Tuning a nanobody against a bacterial DUF2442 protein

The starting design was a 119-residue nanobody that sat against a bacterial DUF2442 domain-containing protein using all three of its binding loops, CDR1 to CDR3. Every structure and outcome here was predicted by computer, and none was measured.

Target sequence: MYPSVTKVEPRKNHQLYIEFDNNECGILDVKPYLNFGVFSKLRDEAVFSNVRVSFDTIEWSNGVDLDPHFVYEKCIKCAES

Starting nanobody: EVQLVESGGGLVQPGGSLRLSCAASGFTDDYYGMSWVRQAPGKGLEWIGRIYYRGYTKYNPSLKSLVTISRDNSKNTLYLQMNSLRAEDTATYYCARDLGSDYEFADIWGQGTTVTVSS

Predicted structure:
């Protein structure tokens, strides 16, 4: 079962910093998905930056979201040094 | 092999109700959300709605009052309840495993089940 997203912060180069309710965090690179249908609107940095936590995942203000299981699986998890 | 198979389509009179099913097979530990999408004859695809693994739903605003999506995770089955059907609801109805809010992002599709609404 995937953890829920608790925080999202937009970053440069179409990346998102994400925190999960299992105390993990990670970076999700959205660039590979920008050619799929409505996700192409996220190429606009203003649209991309207008993102929020919705239920247990992320959602942009234009109504686009990502599946929460997909977000967790594709996040590159933070490493502690 | 991983498959989605829709069922429950057929002929129904205007004003009637119909419940479509989508059976998933070959899935193990799959926590992805699922969508219903339809295609009327000669038309493009129309997204109906999505249900997430934890049970919350999102609907196309134009269809929200006419449809209810549910799922039974113990049976790997997705349902679409349609009420007050009209001739314009005649379409092939597909279920899909999608990875977000766009059916173009879906990686697994069923073959579809046809609903005809006619007197």
């Amino acid at each position: 079962m995937y953890p829920s997203v608790t925080k999202v912060e937009p970053r440069k180069n179409h990346q998102l910093y994400i925190e999960f309710d299992n105390n993990e965090c990670g970076i999700l690179d959205v660039k590979p998905y920008l050619n799929f249908g409505v996700f192409s609107k996220l190429r606009d940095e203003a649209v991309f930056s207008n993102v929020r936590v919705s239920f247990d995942t992320i959602e942009w203000s234009n109504g686009v979201d990502l599946d929460p299981h997909f977000v967790y699986e594709k996040c590159i998890k933070c490493a502690e040094s | 092999e991983v498959q989605l198979v829709e069922s429950g389509g057929g002929l129904v009179q205007p004003g009637g109700s119909l419940r479509l099913s989508c059976a998933a097979s070959g899935f193990t530990d799959d926590y992805y959300g699922m969508s219903w999408v339809r295609q009327a004859p000669g038309k493009g695809l129309e997204w109906i709605g999505r249900i997430y693994y934890r049970g919350y739903t999102k609907y196309n605003p134009s269809l929200k009052s006419l449809v209810t999506i549910s799922r039974d995770n113990s049976k790997n089955t997705l349902y679409l309840q349609m009420n007050s059907l009209r001739a314009e609801d005649t379409a092939t109805y597909y279920c899909a495993r999608d990875l977000g809010s766009d059916y173009e992002f879906a990686d697994i599709w069923g073959q579809g089940t046809t609903v005809t609404v006619s007197s």

Residues are numbered sequentially along each chain, not by an antibody scheme. In CDR1, Y31 and Y32 lay between the target's N-terminus and its helix carrying H69 and F70. CDR2 paired R50, R54 and K58 with the target's acidic D67, D56, E59 and D65. In CDR3, L99 and S101 made backbone hydrogen bonds to target D67 and D65, while F105 nestled among target Y33, F36, F39, L66 and F70. Each round was compared with the baseline, the best design up to that point.

Round 1. Y31L+D102Q+E104K performed on a par with the start in silico and was not kept. In CDR1, L31 still touched target Y2 and H69 but lost M1 and the hydrogen bond to H69. In CDR3, Q102 and K104 gave up bonds to the target backbone at V38 and G37, suggesting that these were dispensable.

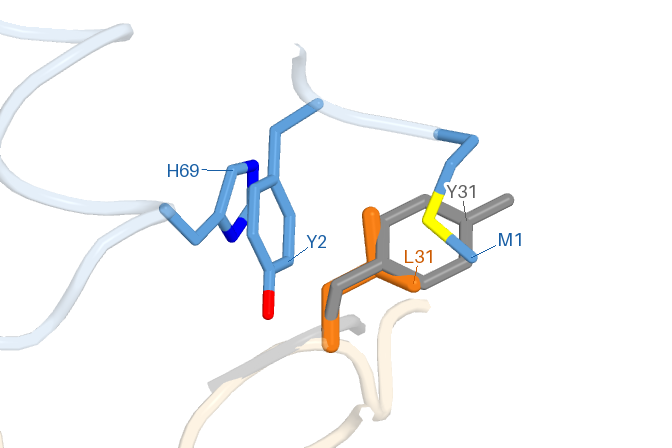
Y31L beside target M1, Y2 and H69, with the old side chain gray, the new one orange and target residues blue. These views use one predicted model apiece and draw its polar contacts as dashes; the discussion ignores those that don't recur across predictions.

Round 2. Y52L, in CDR2, outperformed the start in silico and became the baseline. Leucine lost the tyrosine's hydrogen bond to target D65 but kept P68 and added F55, two nonpolar partners that plausibly suited it. Nearby, binder R50 moved its salt bridge from target D67 to D65, so rearranged neighbours may also have contributed.

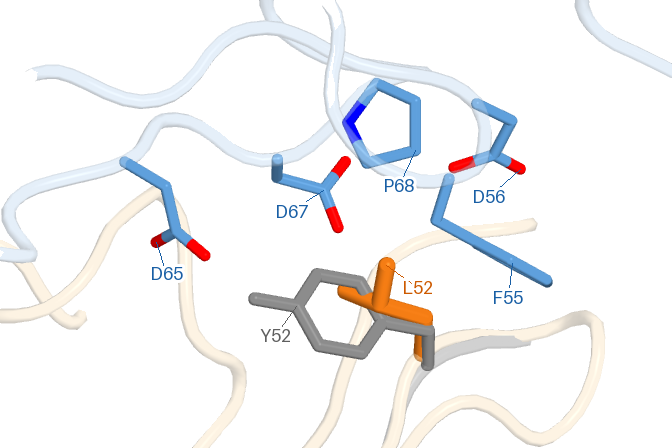
Y52L among target F55, D56, D65, D67 and P68.

Round 3. D29A+R54Y+K58Q underperformed the baseline by a wide margin, and no reliable pose emerged. D29 in CDR1 had only grazed the target, but in CDR2, R54 had formed a salt bridge with target D56, and K58 with target E59 and D65. Removing two positive charges from this acidic surface was a likely cause, though neither was tested alone here.

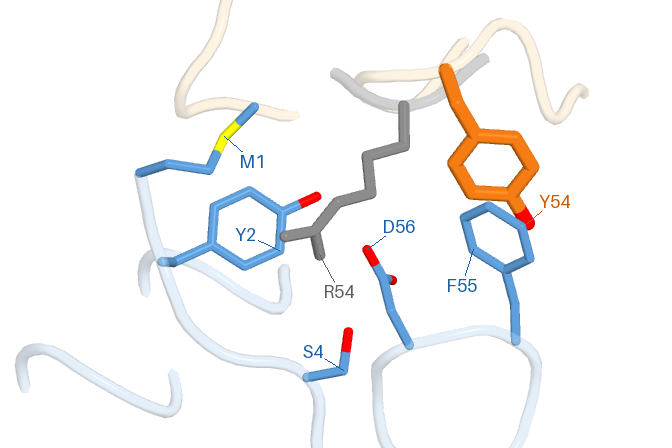
R54Y laid onto the earlier design's pose, near target M1, Y2, S4, F55 and D56.

Round 4. Y32F made little difference in silico, and the baseline stood. Phenylalanine rested against target H69 and F70 just as tyrosine had, so the hydroxyl at this CDR1 position appeared to add little.

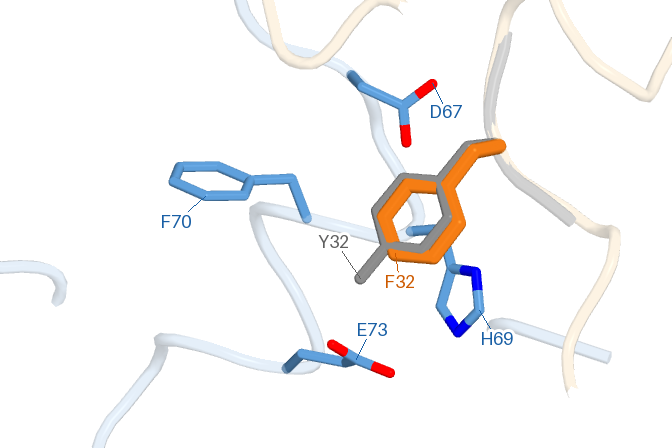
Y32F next to target D67, H69, F70 and E73.

Round 5. With S101K, the design underperformed severely and could not be placed with confidence. The CDR3 serine had tucked against target V64 and made several hydrogen bonds with D65. A long lysine probably could not fit that close approach, despite the negative charge nearby.

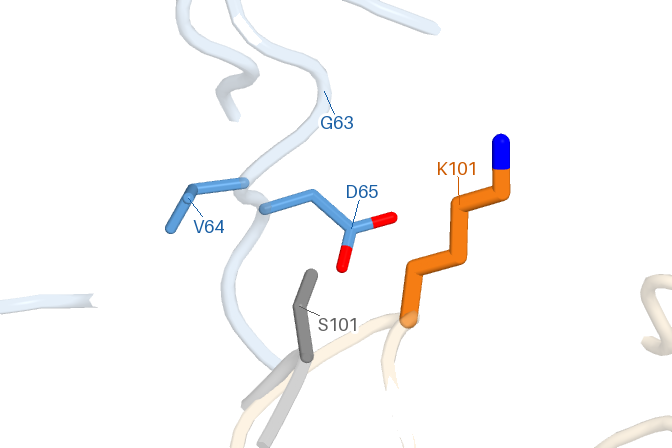
S101K beside target G63, V64 and D65.

Round 6. Y32V underperformed the baseline in silico. Valine reached target H69 but not F70, and the binder's neighbouring Y31 lost its hold on target H69. Together with round 4, this suggested that position 32 benefited from the reach of an aromatic ring.

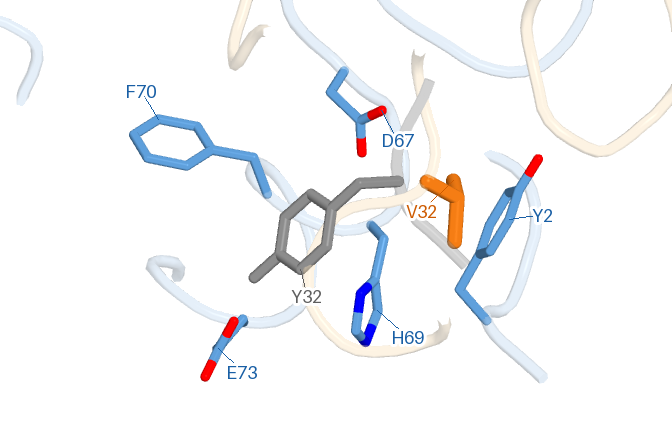
Y32V with target Y2, D67, H69, F70 and E73.

Round 7. The combination L52G+Y56R+F105L underperformed and was dropped. In CDR2, glycine lost the packing against target F55 and P68, although R56 gained hydrogen bonds to target S54 and a salt bridge with E59. In CDR3, L105 retained only F36 and F39 of the target's hydrophobic cluster. The lost packing may have outweighed the new polar contacts.

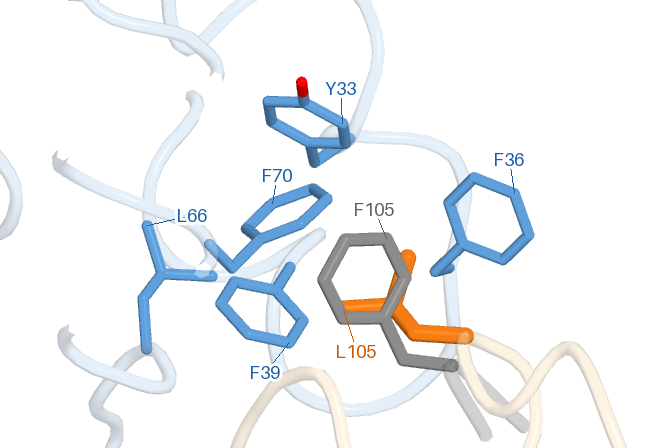
F105L among target Y33, F36, F39, L66 and F70.

Round 8. Y32R+Y56P+D102G heavily underperformed in silico. R32 gained a salt bridge with target E73 but let go of F70, P56 still met target F55, and G102 lost the target's G37 to F39 stretch. Proline and glycine could also have altered how the loops bent, so the damage could not be assigned to one change.

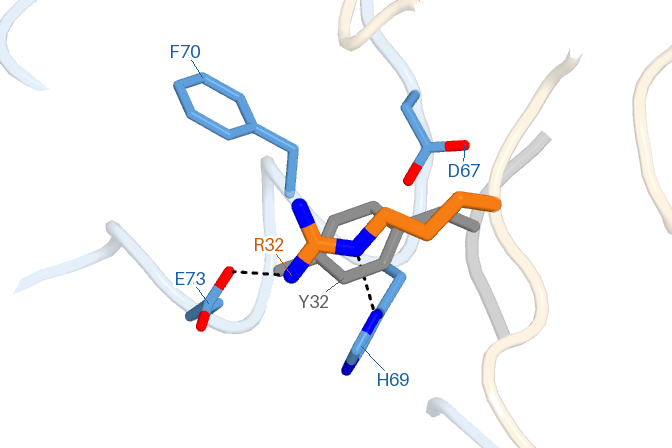
Y32R facing target D67, H69, F70 and E73.

Round 9. On its own, Y53I underperformed by a large margin. The CDR2 tyrosine had leaned on target M1, whereas isoleucine made no lasting contact. Binder Y31 also lost its packing against target M1, Y2 and H69, hinting that the ring at 53 helped position CDR1.

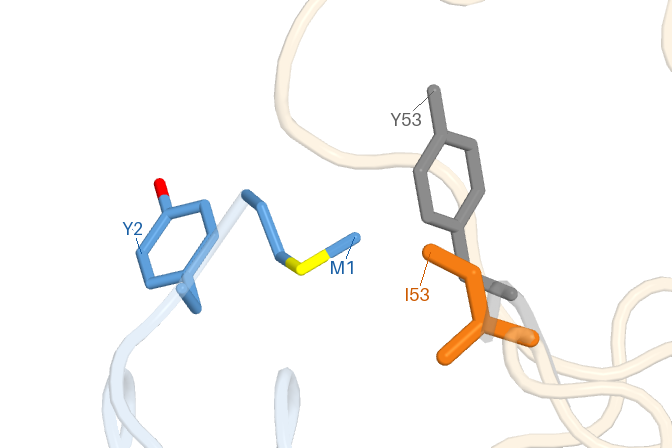
Y53I near target M1 and Y2.

Round 10. G33R, in CDR1, underperformed the baseline. Arginine kept the backbone bond to target D67 and added a salt bridge with D65, but binder K58 lost its own bridge to that aspartate, and binder L52 and R54 came off target F55. The bulky newcomer seemed to displace existing contacts.

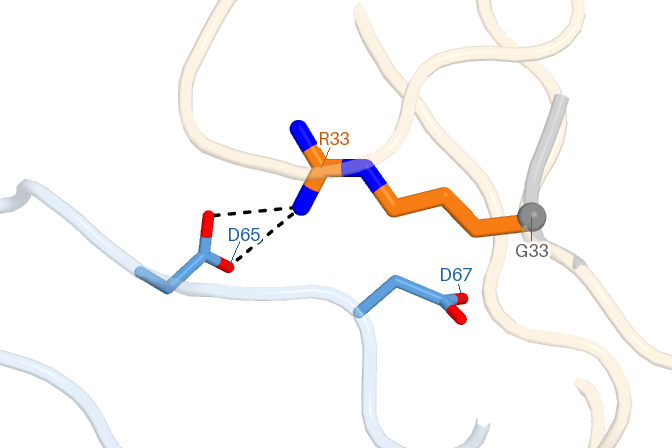
G33R beside target D65 and D67.

Round 11. R54N sharply underperformed in silico, leaving no trustworthy pose. Arginine had lain against target M1, Y2 and F55, hydrogen-bonded to S4 and the Y2 backbone, and paired with D56. Short, neutral asparagine presumably could not span those partners.

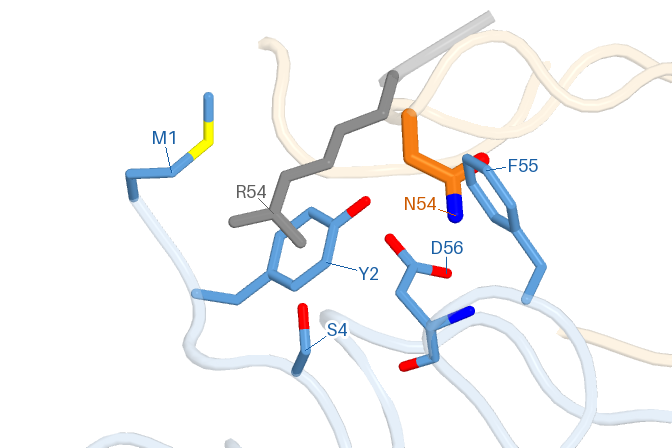
R54N laid onto the earlier design's pose, with target M1, Y2, S4, F55 and D56.

Round 12. R54I also underperformed greatly, again without a dependable pose. Isoleucine offered nonpolar surface but no side-chain partner for target S4 or D56, so hydrophobicity alone appeared unable to replace arginine.

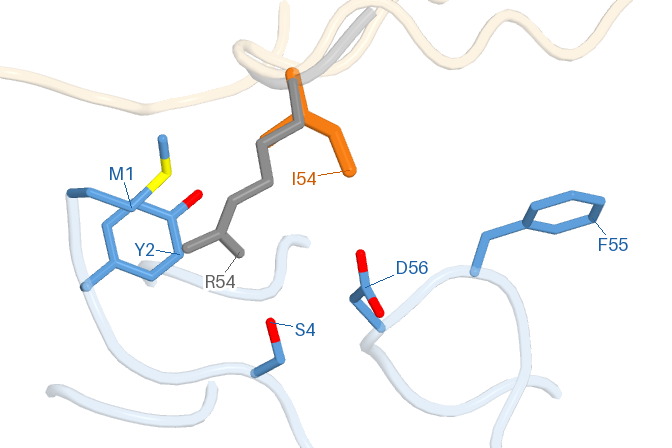
R54I near target M1, Y2, S4, F55 and D56.

Round 13. Y53L+K58R+S101G fell far below the baseline in silico. L53 touched target M1 and Y2, R58 preserved the bridges to target E59 and D65, and G101 kept its backbone bonds to target D65. However, serine's side-chain bonds and its contact with target V64 vanished, and binder Y31 lost target M1 and its bond to H69. These scattered losses may have added up.

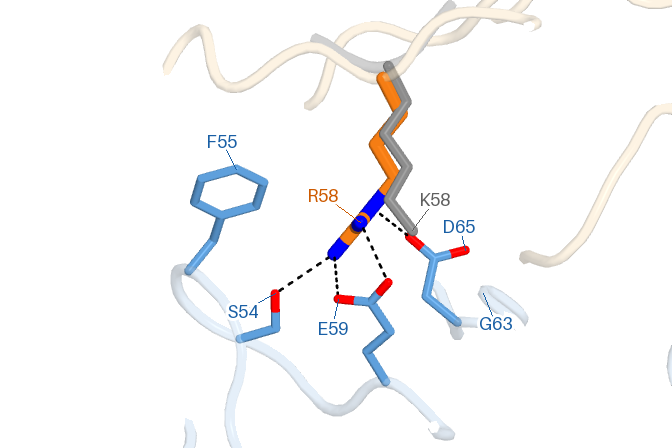
K58R among target S54, F55, E59, G63 and D65.

Round 14. D102R outperformed the baseline in silico and was carried forward. The CDR3 aspartate had contacted target G37, V38 and F39, yet arginine found no stable partner. Binder S101 picked up target F39 and binder E104 picked up target V38, while other contacts disappeared. Positive charge may have suited the acidic target, but the contacts did not clearly explain the gain.

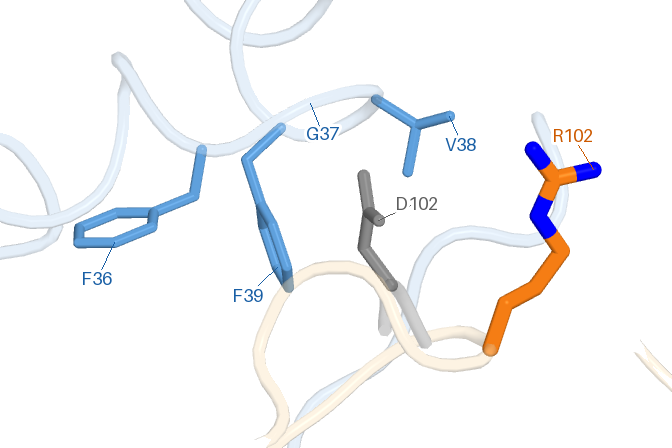
D102R beside target F36, G37, V38 and F39.

Round 15. D98S+R102D+A106M, all in CDR3, outperformed that new baseline and replaced it. The restored D102 regained target G37 and V38, binder E104 met target F36, and binder S101 exchanged one hydrogen bond to target D65 for another. S98 only brushed target D67 and M106 made no persistent contact, so any benefit from that pair was probably indirect, perhaps through loop shape.

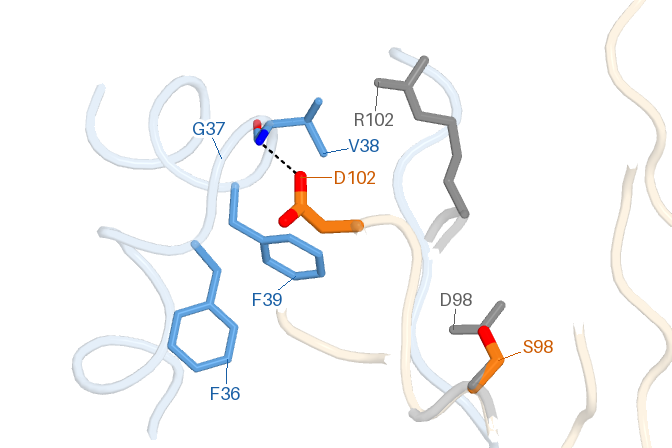
R102D and D98S, with the old binder laid onto the new pose and target F36, G37, V38 and F39 drawn.

Round 16. Y53T+R54K+Y56W, all in CDR2, underperformed drastically in silico. T53 lost target M1 and Y2. K54 still bonded to target S4 but lacked the D56 salt bridge and the contacts with M1, Y2 and F55. W56 gained a hydrogen bond to target D56, which apparently did not offset the looser hold on the N-terminus.

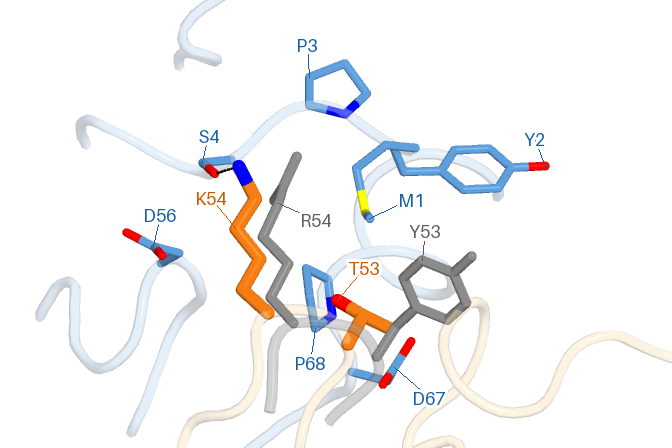
R54K and Y53T with target M1, Y2, S4, D56, D67 and P68.

The best design came from round 15. It carried Y52L+D98S+A106M, with position 102 back at aspartate, and far outperformed the start in silico, with a confidently predicted interface.

Final nanobody: EVQLVESGGGLVQPGGSLRLSCAASGFTDDYYGMSWVRQAPGKGLEWIGRILYRGYTKYNPSLKSLVTISRDNSKNTLYLQMNSLRAEDTATYYCARSLGSDYEFMDIWGQGTTVTVSS

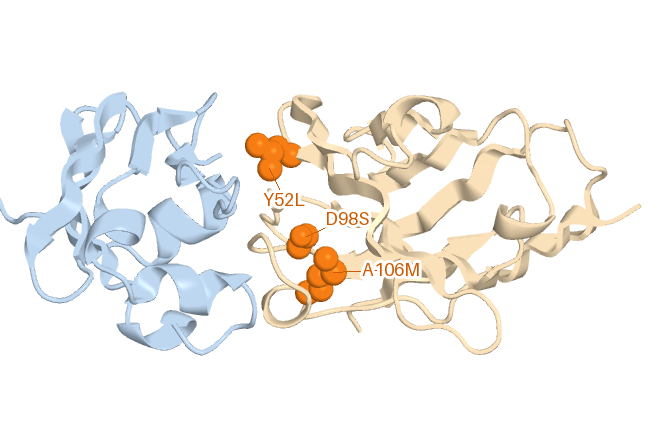
The whole final complex, with the target pale blue, the binder pale orange and side chains that differ from the start as orange spheres.

Against this target, the predictions favored arginine at binder position 54, linking the target's N-terminus to D56, with tyrosine beside it at 53. They also favored an aromatic ring at 32 against target H69 and F70, leucine over tyrosine at 52 near target F55 and P68, and small residues at 33 and 101, where the backbone approached target D67 and D65. K58 on the acidic patch and F105 in the hydrophobic cluster looked worth keeping, as did S98 and M106, though all were tested only in combinations. Position 102 accepted either charge. The changes to avoid, by these predictions, were replacing R54, trading the rings at 32 or 53 for branched side chains, and crowding 33 or 101 with long basic residues, even where a salt bridge was on offer.